Tuning a nanobody against an archaeal sugar phosphate isomerase/epimerase

The starting design is a 113-residue nanobody that sits against a mostly hydrophobic patch of helix, strand and loop on its target, a sugar phosphate isomerase/epimerase from a Thermoplasmatota archaeon (possibly just one domain of it). Every structure and every effect on binding described here is computed, not measured.

Target sequence: MRLYVELYFSPSGKDPLEVVESLKEIGFEPVVGEYDFAQDYDTPSEYSKMVEELTRALRGTDTRFRLITRKD

Starting nanobody: QVQLVESGGGLVQPGRSLRLSCAASGYTISTKVVAWYRQAPGKQRELVASIFSDGSTKYADSVKGRFTISRDNGKNTVYLQMNSLKPEDTAVYYCNVVPPTYWGQGTQVTVSS

Modelled complex:
């Protein structure tokens, strides 16, 4: 399974470059195409941990996001 | 493959204008944050201007009122109109697109009398 992320930055929010670096640090990789970032997972527990880490990284940044899951 | 190509730099006298272009290929930038950064020798890179997906813009205080960032979605290109240029605007100007993140190679702007 693969979790995909789309990001929507705000002029009043955290610097977009810093936000992108935070996603890379928690294991998201940039992708080309319909979405912005992705990370693989195998279990529901891994999914929950990834979402928790992502939410924590984006807390207070005024960055909106959308999550999509797909079978890879 | 994604490429960002800056153009429009050069040597100009103070008070003159230049227009920088950032043309993207392999990637649609119309829904992305596009920014211009600049770096002078021996100084840190600094944000000059940004244009967000909703069309809103942000400027460094040092360029506000003189520089204008704009986007042409039909040409997949972002511009920086630089008016009333000063010697302190001398730098290499870089185009940046996020997300995820892409950088151009830079274009030199030199303002000297």
């Amino acid at each position: 399974m693969r979790l995909y992320v789309e990001l929507y930055f705000s002029p009043s929010g955290k610097d977009p470059l810093e936000v992108v670096e935070s996603l890379k640090e928690i294991g998201f990789e940039p992708v080309v195409g319909e979405y912005d970032f992705a990370q693989d997972y195998d279990t529901p527990s891994e999914y929950s941990k990834m979402v928790e880490e992502l939410t924590r990284a984006l807390r207070g940044t005024d960055t909106r996001f959308r999550l999509i899951t797909r079978k890879d | 493959q994604v490429q960002l190509v800056e153009s429009g730099g050069g040597l100009v006298q103070p008070g003159r204008s230049l227009r920088l272009s950032c043309a993207a290929s392999g990637y649609t930038i119309s829904t992305k944050v596009v920014a211009w950064y600049r770096q002078a020798p021996g100084k840190q890179r600094e944000l000059v201007a940004s244009i967000f997906s909703d069309g809103s813009t942000k400027y460094a205080d040092s360029v506000k009122g003189r520089f204008t960032i704009s986007r042409d979605n039909g040409k997949n290109t972002v511009y920086l109109q630089m008016n009333s240029l000063k010697p302190e605007d001398t730098a290499v100007y870089y185009c940046n697109v996020v997300p995820p993140t892409y950088w151009g190679q830079g274009t030199q702007v030199t303002v000297s009398s």

Residues are numbered sequentially along each chain, not by an antibody scheme. In the nanobody's CDR1, K32 forms a salt bridge with target D36, and V33 rests on target F9 and P16. In CDR2, F52 lies against the target's F9, S10 and P11 loop. CDR3 spreads across the site: V98 meets target F9, P16 and V20, P99 meets F9 and D36, P100 meets P30 and F37, and T101 meets V20. The framework's Y37 and W103 both lean on target L17.

Each variant is built on the best design so far, called the template, and compared with it. Mutations are always in the nanobody.

Problem: Is F52K, in CDR2, predicted to raise affinity, lower it or leave it unchanged?

Solution: It is predicted to lower affinity sharply. The phenylalanine lies against target F9, S10 and P11, whereas the lysine variant has no reliable placement on the target. A flexible, charged chain is probably a poor substitute for a flat ring on this uncharged loop. F52 stays.

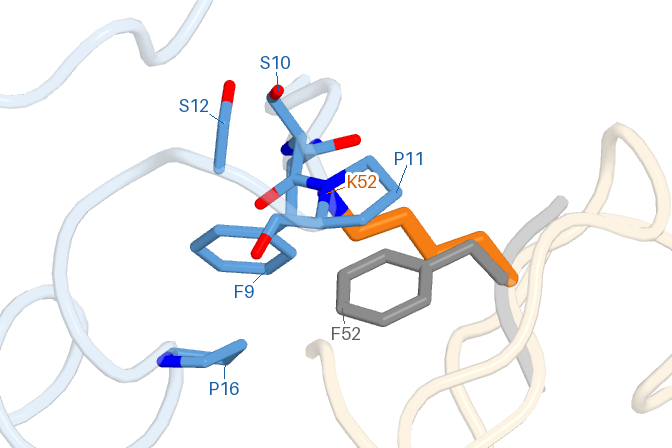
F52K laid onto the earlier design's pose, with the old side chain in gray, the new one in orange and target residues, including F9, S10 and P11, in blue. Only one of the repeated predictions is pictured each time, with dashes for its possible hydrogen bonds; the description keeps to bonds found in a majority of the models.

Problem: Can V98G, P99F and Y102W, together in CDR3, be regarded as beneficial?

Solution: No, they are predicted to be very detrimental. The variant gives up the valine that touches target F9, P16 and V20 and the proline beside F9 and D36, while enlarging a residue that only grazes target V32. No dependable pose emerges. Lost packing and a looser loop are plausible causes, but the mutations cannot be judged separately, and none is kept.

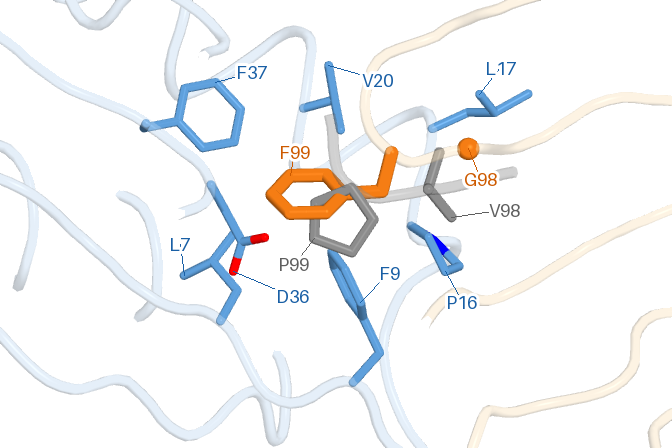
P99F and V98G near target F9, P16, V20 and D36.

Problem: Following V98N, P99G and Y102S, how does the nanobody compare with the template?

Solution: It is predicted to bind worse, and its position on the target is uncertain. Asparagine brings a polar group to the greasy spot formed by target F9, P16 and V20, and glycine removes the proline's stiffness. Either could matter, as could shrinking the peripheral Y102. The template is unchanged.

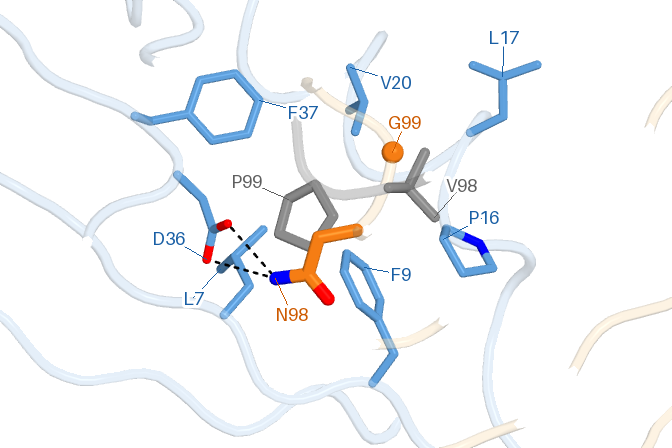
V98N and P99G near target F9, P16, V20 and D36.

Problem: V33I in CDR1, with P100V and T101V in CDR3: keep or toss?

Solution: Toss; predicted binding worsens. The original residues touch target F9 and P16, P30 and F37, and V20, respectively. All three replacements are hydrophobic, yet the variant finds no convincing pose. Greasiness alone seems insufficient here, though we cannot tell which mutation is responsible.

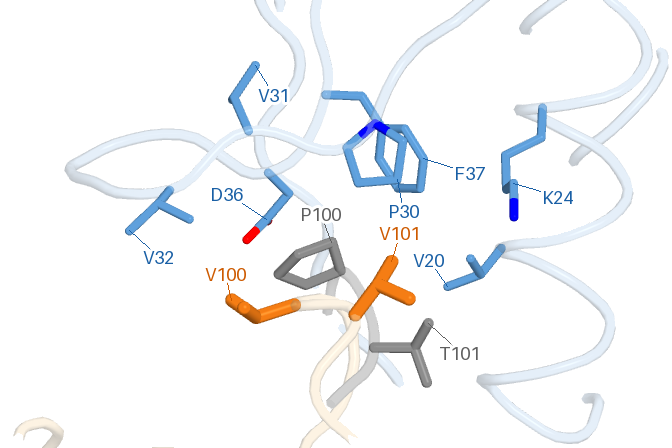
P100V and T101V near target V20, P30 and F37.

Problem: How does F52R change binding?

Solution: It severely erodes predicted binding. As with lysine, the ring's packing on target F9, S10 and P11 gives way to an unresolved pose. Arginine has a flat tip, but it is still long and charged, which this loop appears to dislike. F52 stays again.

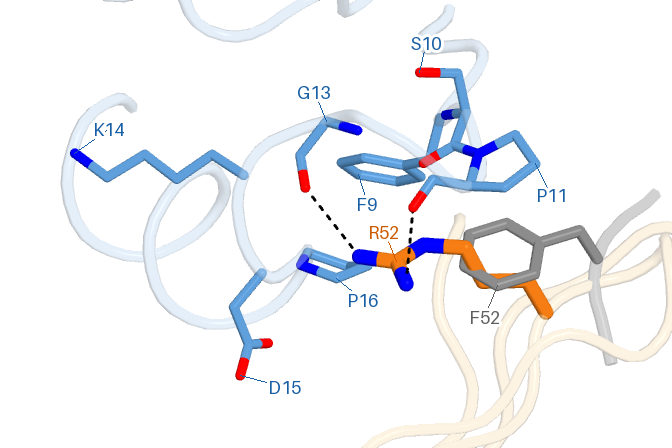
F52R beside target F9, S10, P11 and P16.

Problem: How would you categorise the effect of F52Y on affinity?

Solution: It is predicted to enhance affinity. Tyrosine keeps the contacts with target F9, S10 and P11 and also reaches P16, while the nanobody's K58 settles against target P11. Aromatic rings stack well on prolines, so a likely reading is that tyrosine preserves that fit and extends it. This variant becomes the template.

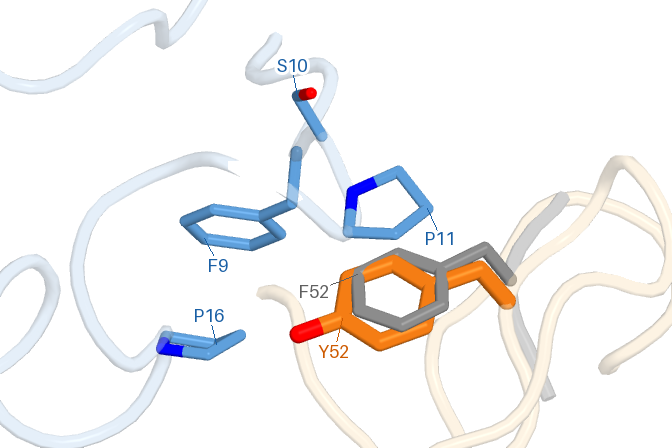
F52Y with target F9, S10, P11 and P16.

Problem: Does P100F, in CDR3, help the nanobody engage the target?

Solution: Yes, it is predicted to be beneficial. The proline touches target P30 and F37; the phenylalanine keeps P30 and trades F37 for V32. Its neighbours adjust too. The nanobody's Y27 gains target V32 and its P99 gains P30 and F37, while its S56 loses target P11 and its V98 loses P16 and V20. Better cover of the target's hydrophobic P30 to V32 loop seems to outweigh those losses. P100F joins the template.

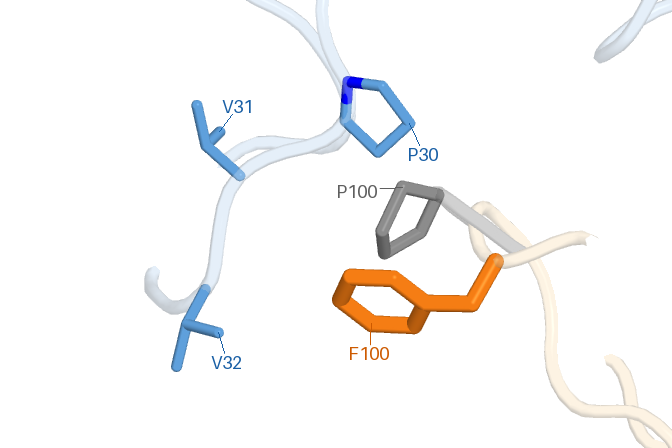
P100F beside target P30, V31 and V32, with the old binder laid onto the new pose.

Problem: With P99V in CDR3, does the nanobody bind better or worse than the template?

Solution: It is predicted to bind far worse. The proline now nestles against target P30, D36 and F37, and valine retains only D36. The nanobody's F100 also slips off target P30. New contacts from its V98 to target P16 and its T101 to target K24 do not compensate. Proline may be holding the loop in a shape that serves both itself and F100, and it stays.

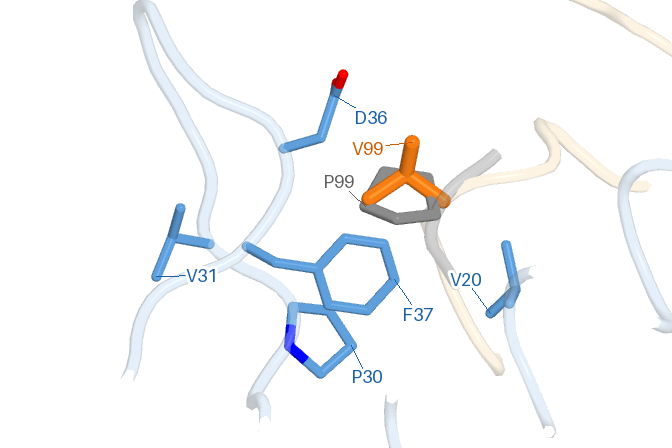
P99V among target P30, D36 and F37.

Problem: Keep or toss P99L, at the same position?

Solution: Toss; predicted binding worsens greatly. Leucine reaches target F9, D36 and F37 but misses P30. Again the nanobody's F100 loses target P30, and this time its T101 loses a hydrogen bond to target K24. Two different hydrophobic replacements now disturb the same neighbour, which suggests that proline's backbone geometry matters more than side-chain reach.

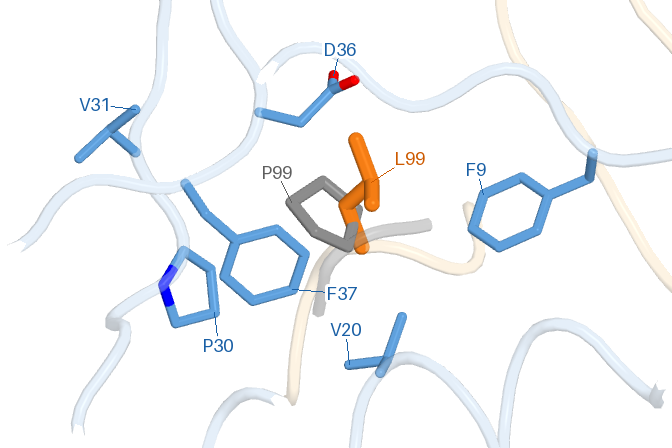
P99L among target F9, P30, D36 and F37.

Problem: Briefly, what does K58G in CDR2 do to binding?

Solution: It erodes predicted binding. The lysine lies along target P11 and donates a hydrogen bond to its backbone. Glycine makes no lasting contact, and the nanobody's Y52 loses target P16 as well. K58 appears to help secure CDR2 against the target loop, and it is retained.

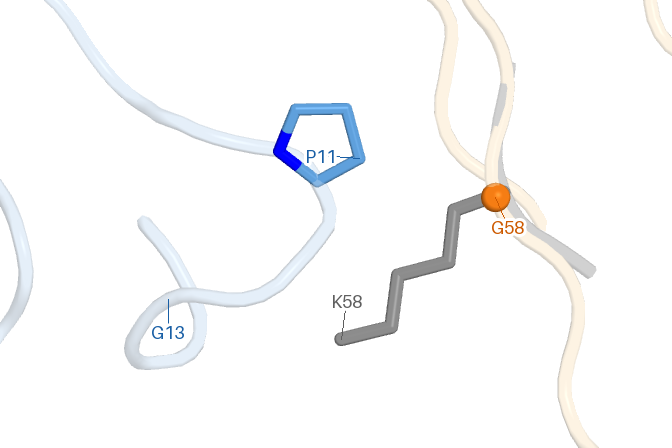
K58G near target P11 and G13.

Problem: Are Y27L and V33F in CDR1, with Y52V in CDR2, affinity-enhancing, affinity-reducing or neutral?

Solution: They are predicted to be strongly affinity-reducing, and no trustworthy pose results. The variant removes one ring from target V32 and another from target F9, S10, P11 and P16, while adding bulk beside F9 and P16. Losing the aromatic at nanobody position 52 fits the earlier results, but this trio cannot single it out. All three are dropped.

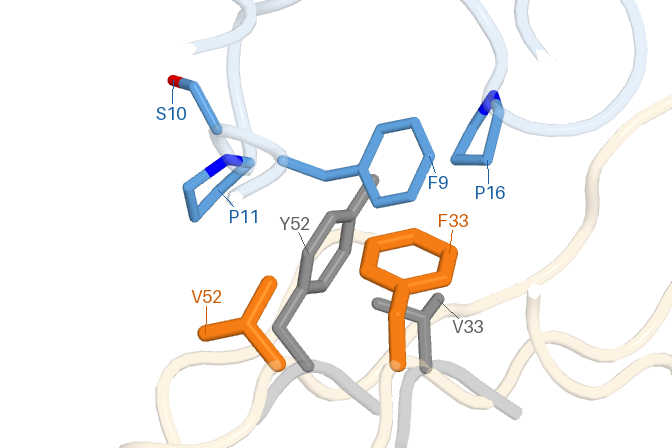
Y52V and V33F by target F9, S10, P11 and P16.

Problem: Can Y52K, on its own, be considered beneficial?

Solution: No, it is predicted to be highly detrimental. Tyrosine covers target F9, S10, P11 and P16, and with lysine the complex is no longer well defined. Even with F100 in place, the nanobody seems to need a ring here. Y52 stays.

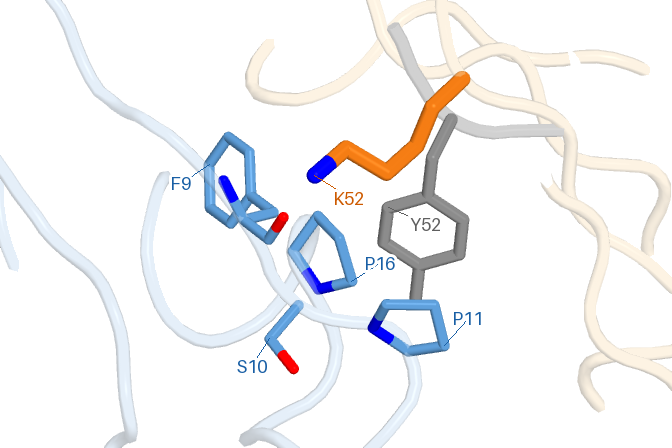
Y52K laid onto the earlier design's pose, with target F9, S10, P11 and P16.

Problem: After G26T and Y27V in CDR1 and N96D in CDR3, how does binding compare with the template?

Solution: It is predicted to be worse. Nanobody positions 26 and 96 only brush target V32 and L17, respectively, both before and after. The clearest change is that valine at 27 loses the tyrosine's hold on target V32, although the nanobody's V98 regains target P16. That lost packing may be to blame, or perhaps the new charge near a leucine. The template stands.

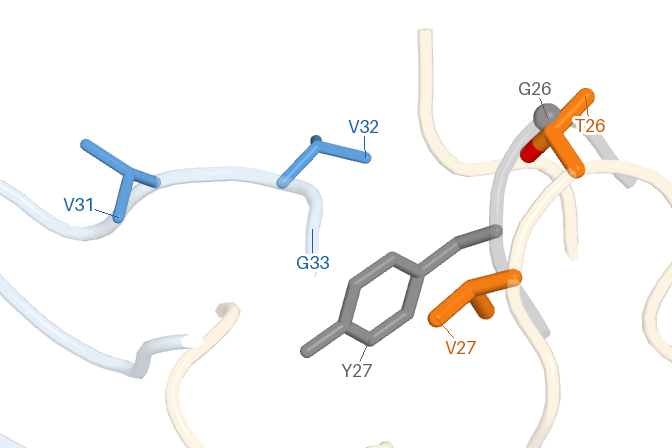
Y27V and G26T near target V31, V32 and G33.

Problem: G26W and K32R in CDR1, with T57L in CDR2: keep or toss?

Solution: Either; predicted binding is about the same. Tryptophan settles on target V32, which glycine hardly reaches. Arginine preserves the salt bridge to target D36 and adds a hydrogen bond to the backbone of target G33. Position 57 stays marginal to target P11. The contacts do not explain why these additions bring no gain, and the template is left as it is.

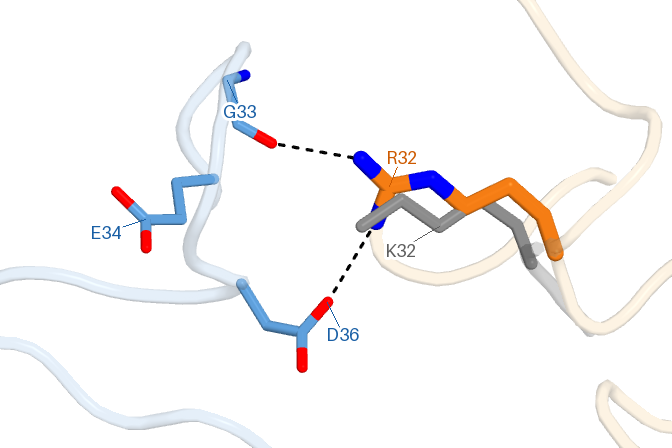
K32R with target G33, E34 and D36.

Problem: What do G26F, S53G and N96V, one in each CDR, do to binding?

Solution: They boost predicted binding. Valine at 96 rests on target L17, which asparagine only skims. F26 still just grazes target V32, and position 53 has no stable contact either way. The nanobody's V98 regains target P16, while its T101 loses the hydrogen bond to target K24. Pairing valine with leucine is an appealing explanation, but no variant isolates it. All three enter the template.

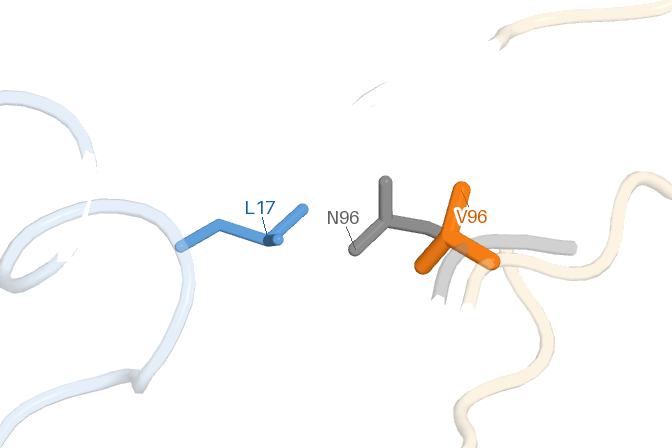
N96V beside target L17.

Problem: Which category fits F100I, in CDR3: enhancing, reducing or neutral?

Solution: It is predicted to reduce affinity. Isoleucine touches the same target residues as phenylalanine does in this template: P30, V31 and V32. The nanobody's P99 shifts from target P30 to F9, and its V2 and V98 pick up target V32 and L17, respectively. These contacts do not clearly account for the drop; a broad ring may simply cover the loop better than a branched chain. F100 stays.

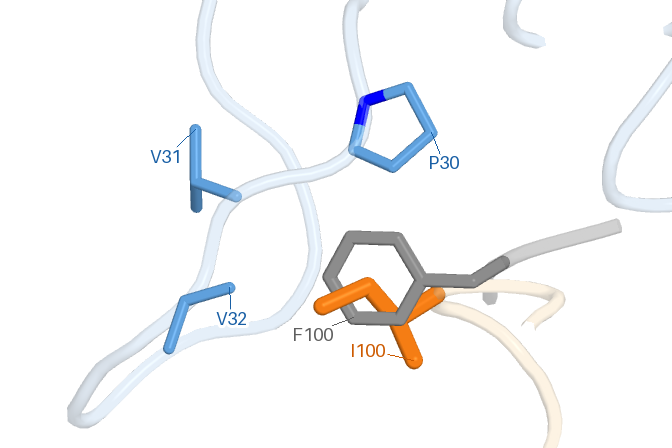
F100I against target P30, V31 and V32.

Problem: Is V33Y, in CDR1, beneficial for engaging the target?

Solution: Yes, it is predicted to be beneficial. Valine touches target F9 and P16, and tyrosine only P16. The nanobody's Y52 gives up P16, and its V98 recovers target V20. The gain may come from another ring lying on a proline, though the contacts alone do not settle it. Isoleucine and phenylalanine at this position appeared only alongside other mutations, so they offer no clean comparison. V33Y is carried forward.

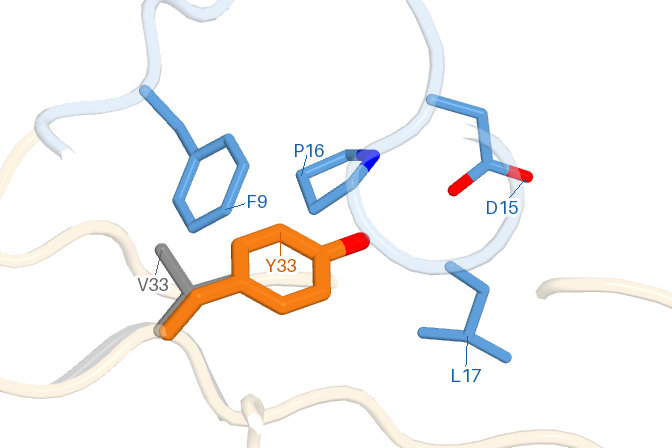
V33Y near target F9, D15, P16 and L17.

Problem: Following K32N in CDR1, how does the nanobody fare against the template?

Solution: It is predicted to bind worse. Lysine forms a salt bridge with target D36, which the shorter, neutral asparagine scarcely reaches. Since the arginine-containing variant keeps the bridge and holds level, a long, positive side chain seems to be what counts. K32 stays.

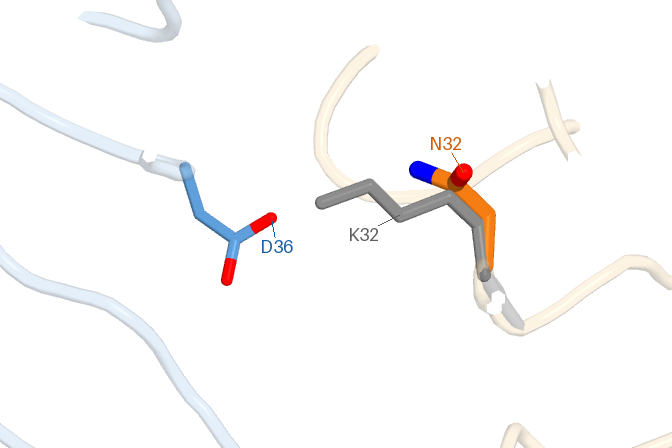
K32N next to target D36.

The best design overall is the template carrying G26F, V33Y, F52Y, S53G, N96V and P100F. It is predicted to bind far better than the starting design, and its interface is modelled with confidence, with the hydrogen bond from its T101 to target K24 back in place.

Final nanobody: QVQLVESGGGLVQPGRSLRLSCAASFYTISTKYVAWYRQAPGKQRELVASIYGDGSTKYADSVKGRFTISRDNGKNTVYLQMNSLKPEDTAVYYCVVVPFTYWGQGTQVTVSS

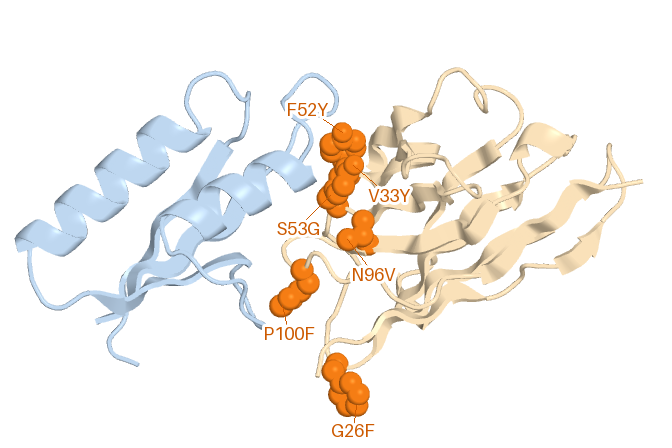
The final complex, with the target in pale blue, the nanobody in pale orange and the side chains that differ from the start as orange spheres.

So what does this target want? The predictions favor aromatic rings on its proline-containing stretches: tyrosine at nanobody position 52 for target F9, S10 and P11, tyrosine at 33 for target P16, and phenylalanine at 100 for target P30 to V32. They favor proline at 99, against target P30, D36 and F37. They also favor two polar anchors, a long positive side chain at 32 for target D36 and lysine at 58 for the backbone of target P11.

The best design fills out the interface with Y27 on target V32, V98 on target F9, P16 and V20, T101 on target V20 and K24, and V96, Y37 and W103 around target L17, though none of these was tested alone. The predictions argue against a positive charge at nanobody position 52, a branched replacement for P99 or F100, and trimming K32 or K58. Extra contacts do not reliably improve the outlook; matching shape and chemistry to each patch appears to matter more.